Student: The target is a DUF4911 domain-containing protein from unclassified Caudoviricetes.

Target sequence: MLEFKIKCVRGRRMYKLFSFLREVLYGRGVISSTVIDWELGEITLSIFAPGEEETLTEEIKQYCEQHSSLTFLS

Starting nanobody sequence: EVQLVESGGGLVRAGGSLRLSCAASLRTFSNGIFVMGWFRQDPGKEREFVAAIFWGDGSTSYPDSVKGRFTISKDNARNAVYLQMNNLKPEDTAVYYCAVDLGGGSPSDDNIYWGQGTQVTVSS

Computed backbone of the complex, before any changes:
């Protein structure tokens, strides 16, 4: 089970992050939970994606690095 | 070009219900990889997130301020989303905007499309 935690600036950037995570993960694993705190700007997502863990981690990290509003926490 | 048309706003007493609708002008959402949602805005304030639905699997998300009272749903055949608003409170008074994010990997907001807004007024 792979878990991601991302910090995001509140507002429309959170909406964009929600869209990106769904787009990237759709069809590549089983999302077991998504916990979003829209007021604090945090998303915690858990996915069962055997064989894809490193690839997904790198894709999400790279996306966060491209956006000053995002911080990959774990 | 994407155009979004909201409807269903109006005046309602506190405790009442309204149902907002938003139709997208796109002929086809070919792969289902997009998010539609609702934001609201008081004059002089930033737009506040209200609800989102991912078209691919129907996943939804809401802030605590509306969770349990508002429900977003979709109609695949009409390329439309709905916001059922129950137990309305005066603080829900705002202009409600429909939004769609078509994805596509851009890190900016430039692929988020907005409707013109519909007024919801909740009186005491």
């Amino acid at each position: 089970m792979l878990e991601f935690k991302i910090k995001c600036v509140r507002g429309r950037r959170m909406y964009k992050l929600f869209s990106f995570l769904r787009e990237v993960l759709y069809g590549r694993g089983v999302i077991s939970s998504t916990v979003i705190d829209w007021e604090l700007g945090e998303i915690t997502l858990s996915i069962f994606a055997p064989g894809e863990e490193e690839t997904l981690t790198e894709e999400i990290k790279q996306y966060c690095e491209q956006h000053s509003s995002l911080t990959f926490l774990s | 070009e994407v155009q979004l048309v909201e409807s269903g706003g109006g005046l309602v007493r506190a405790g009442g219900s309204l149902r907002l609708s938003c139709a997208a002008s796109l002929r086809t959402f070919s792969n289902g990889i997009f998010v539609m949602g609702w934001f609201r805005q008081d004059p002089g304030k930033e737009r506040e997130f209200v609800a989102a639905i991912f078209w691919g699997d129907g996943s939804t998300s809401y802030p605590d301020s509306v969770k349990g009272r508002f429900t977003i749903s979709k109609d695949n055949a009409r390329n439309a989303v709905y916001l059922q608003m129950n137990n309305l409170k005066p603080e829900d008074t705002a202009v409600y905007y429909c939004a769609v994010d078509l994805g596509g990997g851009s890190p900016s907001d430039d692929n988020i499309y907005w409707g013109q807004g519909t007024q919801v007024t909740v009186s005491s």

Tutor: All structures and binding outcomes here are computational predictions, and none has been measured.

Student: Numbering each chain sequentially, the first design changes the nanobody's valine 35 to leucine and methionine 36 to leucine, in CDR1. Does predicted binding go up, go down or stay flat?

Tutor: The start has no reliable pose, so its contacts are unknown. Predicted binding goes up, and this becomes the running best. Leu35 packs against the target's helical Tyr15, Phe18 and Ser19, with a backbone hydrogen bond to Tyr15, while Leu36 only grazes Tyr15. A longer hydrophobic side chain plausibly suits that aromatic patch, though neither substitution is isolated.

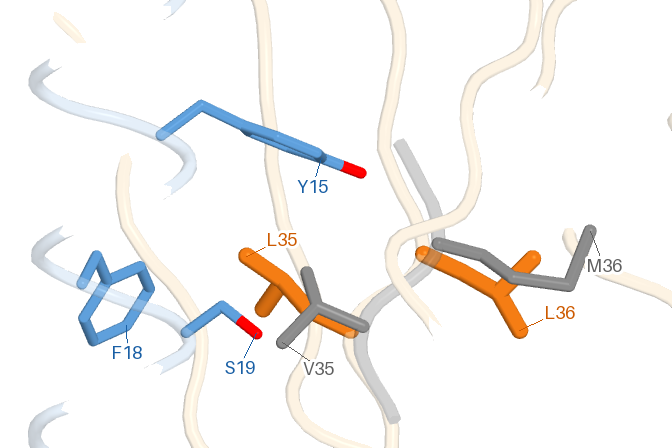
Valine 35 to leucine and methionine 36 to leucine, with old side chains gray, new ones orange, and target Tyr15, Phe18 and Ser19 blue. Here and below, any dashes link polar atoms that lie close in one sampled model; the text counts only contacts that most of the models share.

Student: Where does aspartate 101 to leucine, in CDR3, stand relative to the running best?

Tutor: Asp101 packs against target Lys16 and Ser19, forming a salt bridge with the first and a hydrogen bond with the second. The design is predicted to fall far behind, without a dependable pose. Leucine can make neither polar interaction, which probably explains the loss.

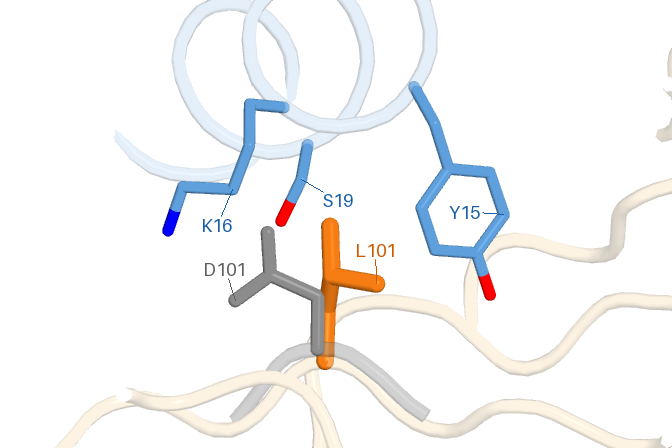
Aspartate 101 to leucine, with target Tyr15, Lys16 and Ser19.

Student: Is serine 61 to tryptophan, in CDR2, likely to strengthen binding?

Tutor: Ser61 lies against target Phe18 and Trp38 and hydrogen-bonds to Trp38. No, it probably weakens predicted binding greatly, and no clear pose emerges. The large ring may crowd a spot suited to a small hydroxyl.

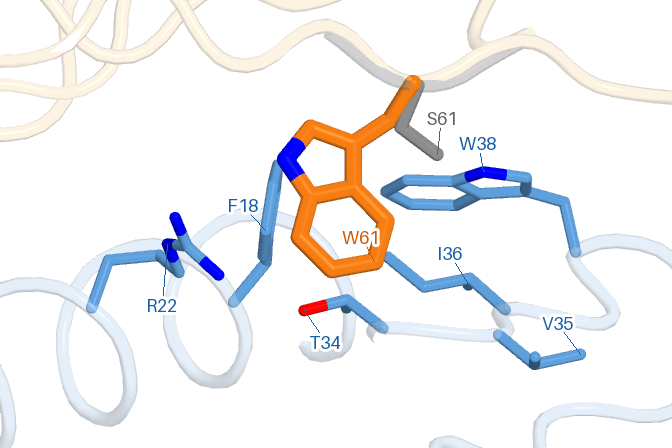
Serine 61 to tryptophan, with target Phe18, Ile36 and Trp38.

Student: Up, down or flat for serine 59 to glycine with aspartate 101 to glycine?

Tutor: Ser59, in CDR2, hydrogen-bonds to target Arg22, and Asp101 holds target Lys16 and Ser19. Predicted binding goes sharply down, leaving the pose uncertain. Glycine removes both polar side chains. That fits a need for the charge at 101, but the blame cannot be divided.

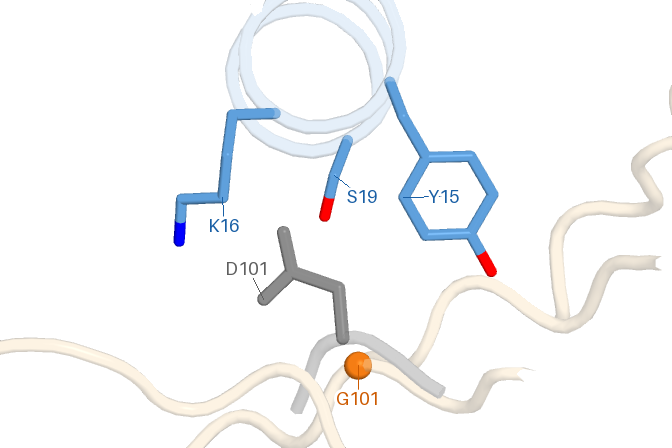
Aspartate 101 to glycine, with target Tyr15, Lys16 and Ser19.

Student: How does serine 108 to proline compare with the running best?

Tutor: This CDR3 serine only brushes target Arg13 and His67. The design is predicted to land far behind, with no trustworthy pose. Such faint contacts do not explain that. Perhaps a second proline, right after the binder's Pro107, restricts the loop's shape.

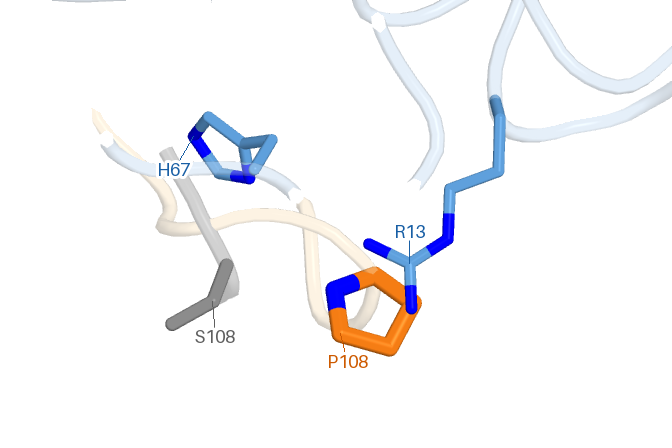
Serine 108 to proline, with target Arg13 and His67.

Student: Are leucine 35 to glutamate, alanine 52 to valine and glycine 56 to valine likely to help together?

Tutor: Leu35 covers target Tyr15, Phe18 and Ser19. In CDR2, Ala52 rests on target Phe18, and the Gly56 backbone hydrogen-bonds to target Tyr26. No, predicted binding is much weaker, and the pose is unresolved. A charge on the aromatic patch could be costly, as could either branched valine in a tight space.

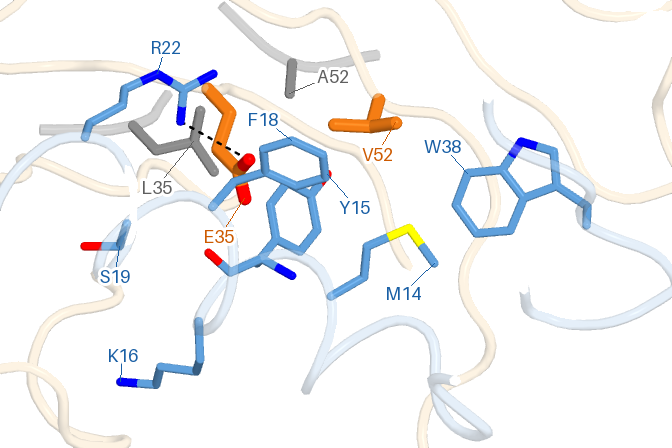
Leucine 35 to glutamate and alanine 52 to valine, with target Tyr15, Phe18 and Ser19.

Student: Which way does phenylalanine 54 to serine move binding?

Tutor: Phe54, in CDR2, packs against target Arg22 and Tyr26. Predicted binding goes far down, with no settled pose. In this setting, serine may offer too little nonpolar surface to the arginine's long side chain and its neighbours.

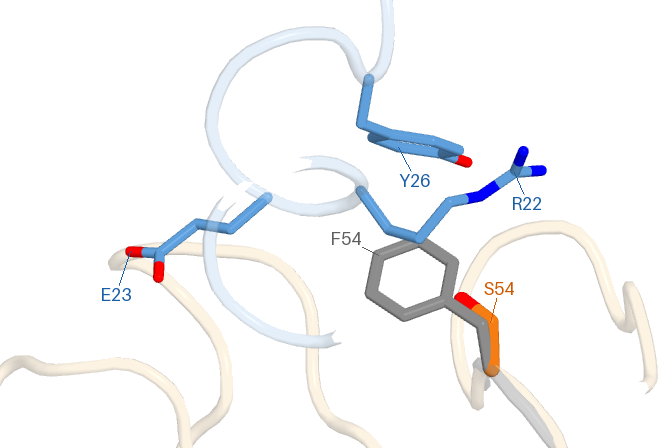
Phenylalanine 54 to serine, with target Arg22, Glu23 and Tyr26.

Student: Where does serine 61 to isoleucine with glycine 104 to arginine stand?

Tutor: Ser61 touches target Phe18 and bonds to Trp38, while Gly104, in CDR3, makes a backbone hydrogen bond to target Glu23. It stands far behind in the predictions and cannot be placed reliably. Isoleucine lacks the hydroxyl, and arginine, despite complementing glutamate's charge, may disturb a backbone that relies on glycine. Either could be responsible.

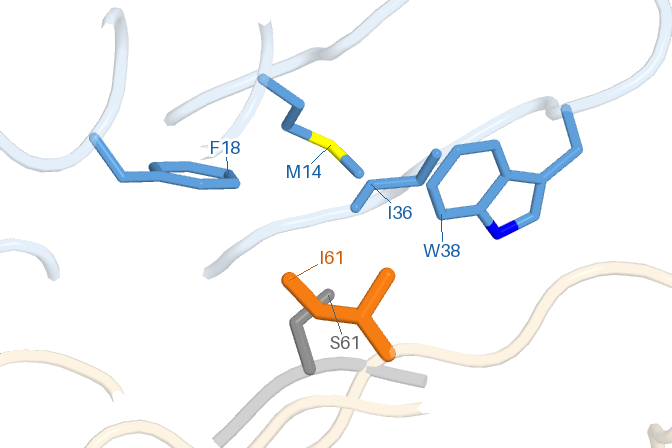
Serine 61 to isoleucine, with target Phe18, Ile36 and Trp38.

Student: Is serine 61 to tyrosine likely to improve binding?

Tutor: It replaces the same serine beside target Phe18 and Trp38. No, binding is expected to weaken greatly, and no convincing pose remains. Tyrosine has a hydroxyl, but at the far end of a ring, so size and reach seem to matter here.

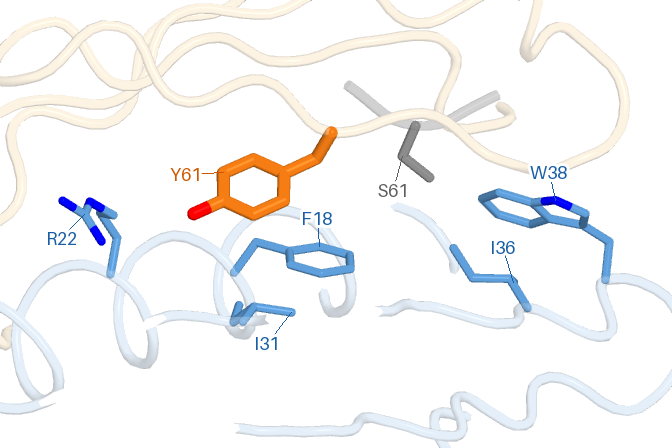
Serine 61 to tyrosine, with target Phe18, Ile36 and Trp38.

Student: Up, down or flat for glycine 56 to aspartate with serine 108 to asparagine?

Tutor: Gly56 bonds through its backbone to target Tyr26, and Ser108 lightly touches target Arg13 and His67. The prediction is steeply down, without a reliable pose. The contacts offer no clear explanation, though the CDR2 turn may need glycine's flexibility.

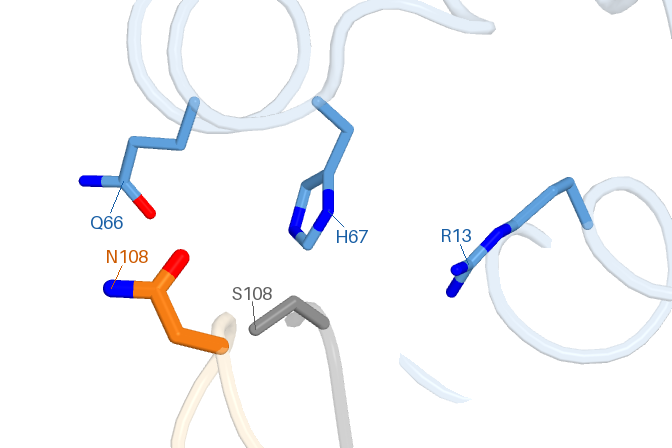
Serine 108 to asparagine, with target Arg13, Gln66 and His67.

Student: Where do glycine 103 to alanine, glycine 104 to leucine and proline 107 to arginine leave the design?

Tutor: In CDR3, Gly103 grazes target Glu23, Gly104 hydrogen-bonds to it, and Pro107 packs on target Tyr63. The design is predicted far behind the running best, its pose undetermined. Replacing two glycines and a proline could reshape the loop, but no single cause can be identified.

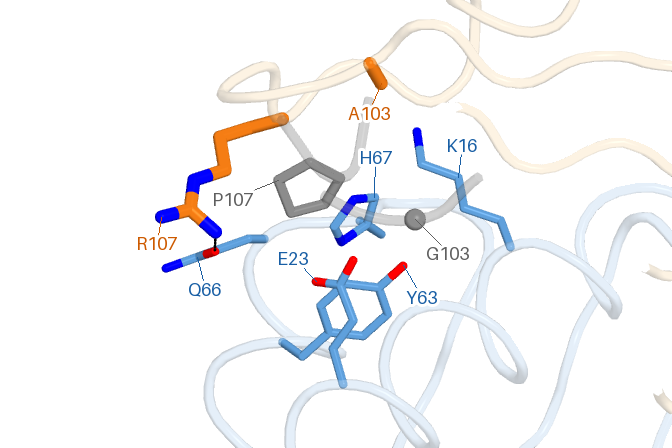
Proline 107 to arginine and glycine 103 to alanine, with target Glu23, Tyr63 and His67.

Student: Is serine 59 to phenylalanine likely to strengthen binding?

Tutor: Ser59 contributes a hydrogen bond to target Arg22. Yes, predicted binding improves, making this the running best. Phe59 packs against target Phe18, Arg22 and the strand residue Thr34. The added surface apparently outweighs both the serine's bond and losses at binder Asp101, which gives up its packing on Lys16 and its hydrogen bond to Ser19.

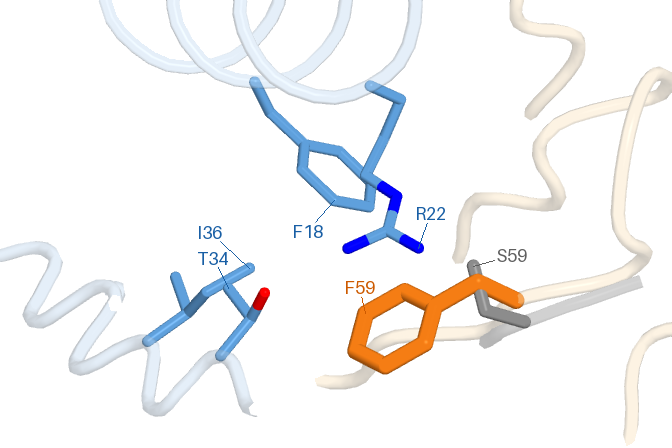
Serine 59 to phenylalanine, with target Phe18, Arg22 and Thr34.

Student: Does alanine 52 to glutamine send binding up, down or nowhere?

Tutor: Ala52 sits against target Phe18. Predicted binding drops a long way, and the pose becomes unclear. A longer, polar side chain probably fits poorly where a methyl group meets an aromatic ring.

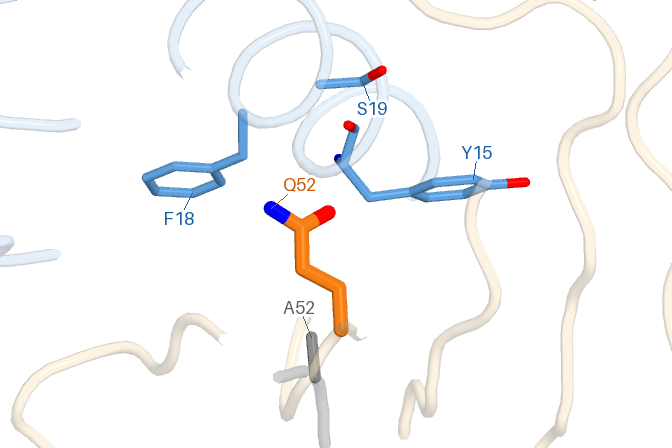
Alanine 52 to glutamine, with target Tyr15, Phe18 and Ser19.

Student: How does glycine 37 to valine with glycine 104 to isoleucine compare with the running best?

Tutor: Both glycines make backbone hydrogen bonds, Gly37 in CDR1 to target Tyr15 and Gly104 to target Glu23. The design is predicted far behind, lacking a credible pose. Branched side chains may keep the backbone from approaching closely, at either site or both.

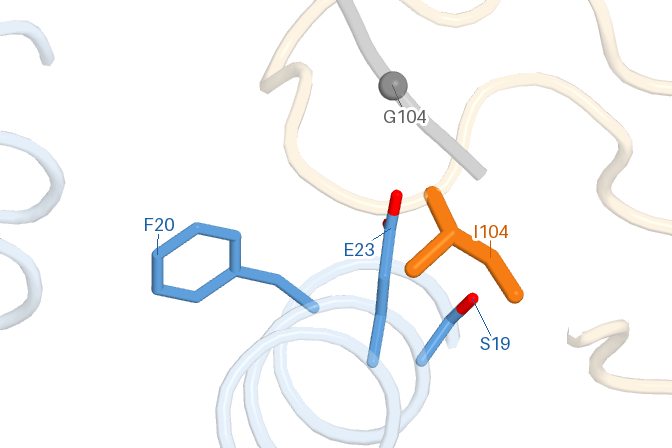
Glycine 104 to isoleucine, with target Ser19, Phe20 and Glu23.

Student: Are leucine 35 to valine, phenylalanine 54 to aspartate and isoleucine 112 to glutamate likely to help?

Tutor: Leu35 packs on target Tyr15, Phe18 and Ser19, Phe54 on target Arg22, Glu23 and Tyr26, and Ile112, in CDR3, on target Arg12, Tyr15 and Lys16. No, predicted binding is far weaker, with no dependable pose. All three reduce hydrophobic surface, and nearby positive charges on the target do not appear to compensate by attracting the new acids.

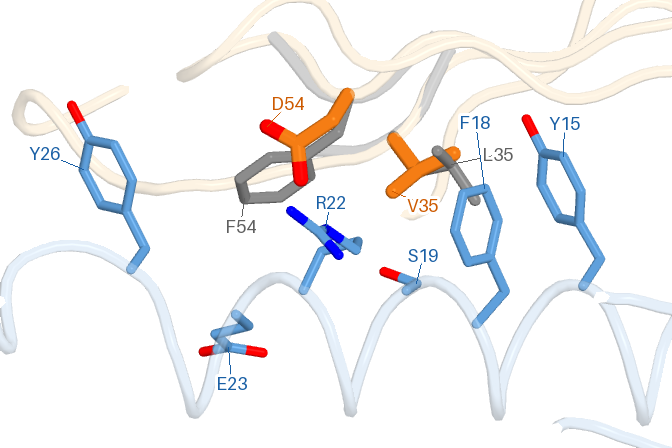
Leucine 35 to valine and phenylalanine 54 to aspartate, with target Tyr15, Phe18, Arg22 and Glu23.

Student: Up, down or flat for phenylalanine 34 to lysine, phenylalanine 54 to threonine and glycine 105 to arginine?

Tutor: Phe34, in CDR1, has no consistent target contact, Phe54 lies against target Arg22, Glu23 and Tyr26, and Gly105, in CDR3, skims target Tyr63. Predicted binding goes up, and this becomes the running best. Lys34 now packs on target Glu23, and Thr54 on target Phe18 and Arg22. Arg105 lies against target Phe20 and forms a salt bridge with Glu59.

Elsewhere in the binder, Asp101 regains its lost contacts, Ile33 leaves target Glu23 and Tyr26, and Leu35 loses its backbone bond to Tyr15. Positive side chains plausibly suit the two glutamates, and threonine's methyl may preserve packing that serine could not, but none can be credited alone.

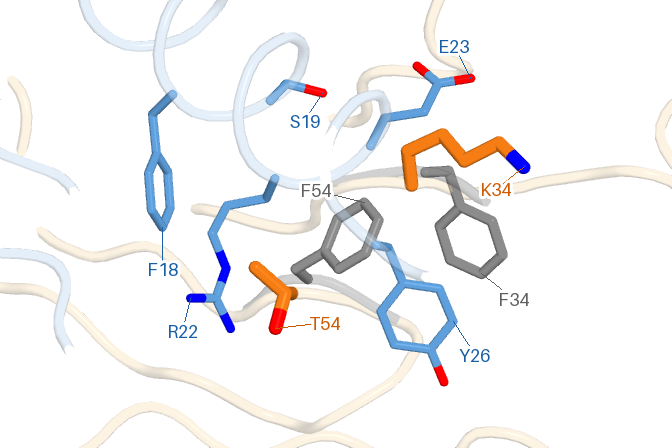
Phenylalanine 54 to threonine and phenylalanine 34 to lysine, with target Phe18, Arg22 and Glu23.

Student: Where does a design with aspartate 57 to glutamate, serine 61 to leucine and alanine 99 to isoleucine stand?

Tutor: Asp57, in CDR2, forms a salt bridge with target Arg22, and Ser61 bonds to target Trp38. Ala99, in CDR3, packs on target Tyr15 and hydrogen-bonds to it through the backbone. The design is predicted far behind and has no clear pose. Each side chain grows, so crowding is plausible, consistent with the other replacements at 61.

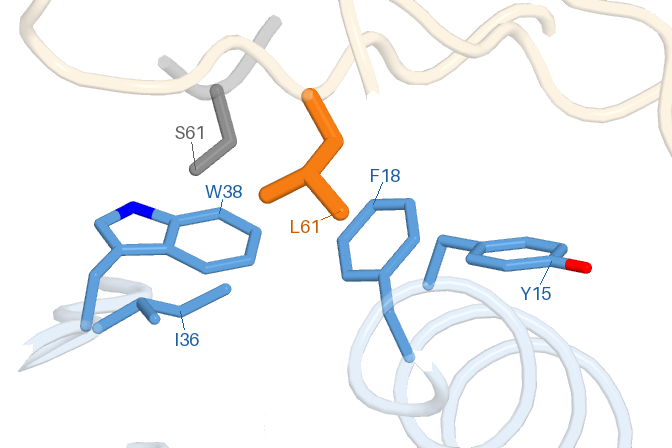
Serine 61 to leucine, with target Phe18, Ile36 and Trp38.

Student: Are leucine 35 to valine, phenylalanine 59 to serine and arginine 105 to glycine likely to strengthen binding?

Tutor: Leu35 covers target Tyr15, Phe18 and Ser19, Phe59 meets target Phe18, Arg22 and Thr34, and Arg105 reaches target Phe20 and Glu59. No, predicted binding weakens greatly, and the pose is unreliable. Restoring these starting residues probably costs packing and a salt bridge, suggesting that they matter as a group.

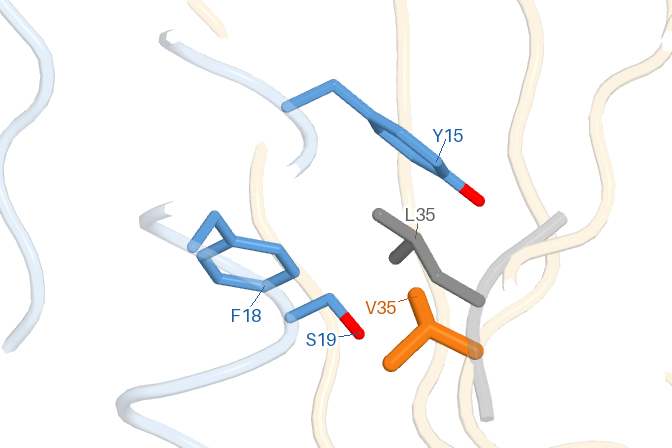
Leucine 35 to valine, with target Tyr15, Phe18 and Ser19.

Student: Which design is best overall?

Tutor: The one carrying Lys34, Leu35, Leu36, Thr54, Phe59 and Arg105. It is predicted to bind far better than the start, with moderate confidence in its interface.

Final sequence: EVQLVESGGGLVRAGGSLRLSCAASLRTFSNGIKLLGWFRQDPGKEREFVAAITWGDGFTSYPDSVKGRFTISKDNARNAVYLQMNNLKPEDTAVYYCAVDLGGRSPSDDNIYWGQGTQVTVSS

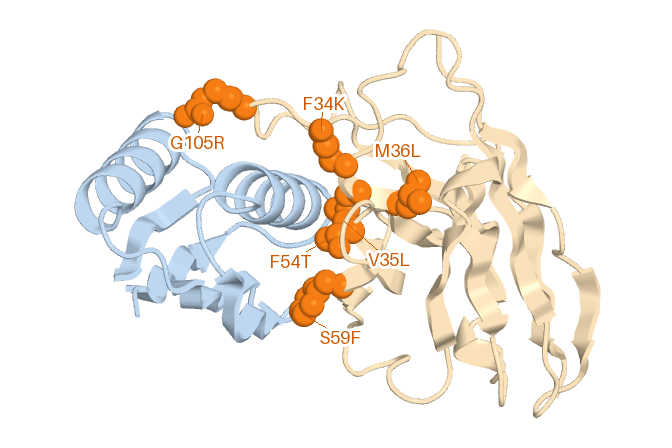
The final complex, with the target pale blue, the binder pale orange and side chains that differ from the start as orange spheres.

Student: What does this target want from a binder?

Tutor: The predictions favor hydrophobic cover for target Tyr15 and Phe18, supplied by the binder's Leu35, Phe59 and Ile112 and its framework Phe39 and Phe49. Around that, they favor matched charges: binder Asp57, Asp101 and Asp109 opposite target Arg22, Lys16 and Arg12, and binder Arg105 opposite target Glu59.

They also favor small binder residues at close approaches, namely Ala52 against Phe18 and Ser61 bonding to Trp38. The evidence for keeping Gly37, Gly56, Ala99 and Gly104 is less direct, coming from combined substitutions. The changes to avoid are bulk at 52 or 61, loss of the acid at 101, proline at 108 and, in the setting tried, serine at 54.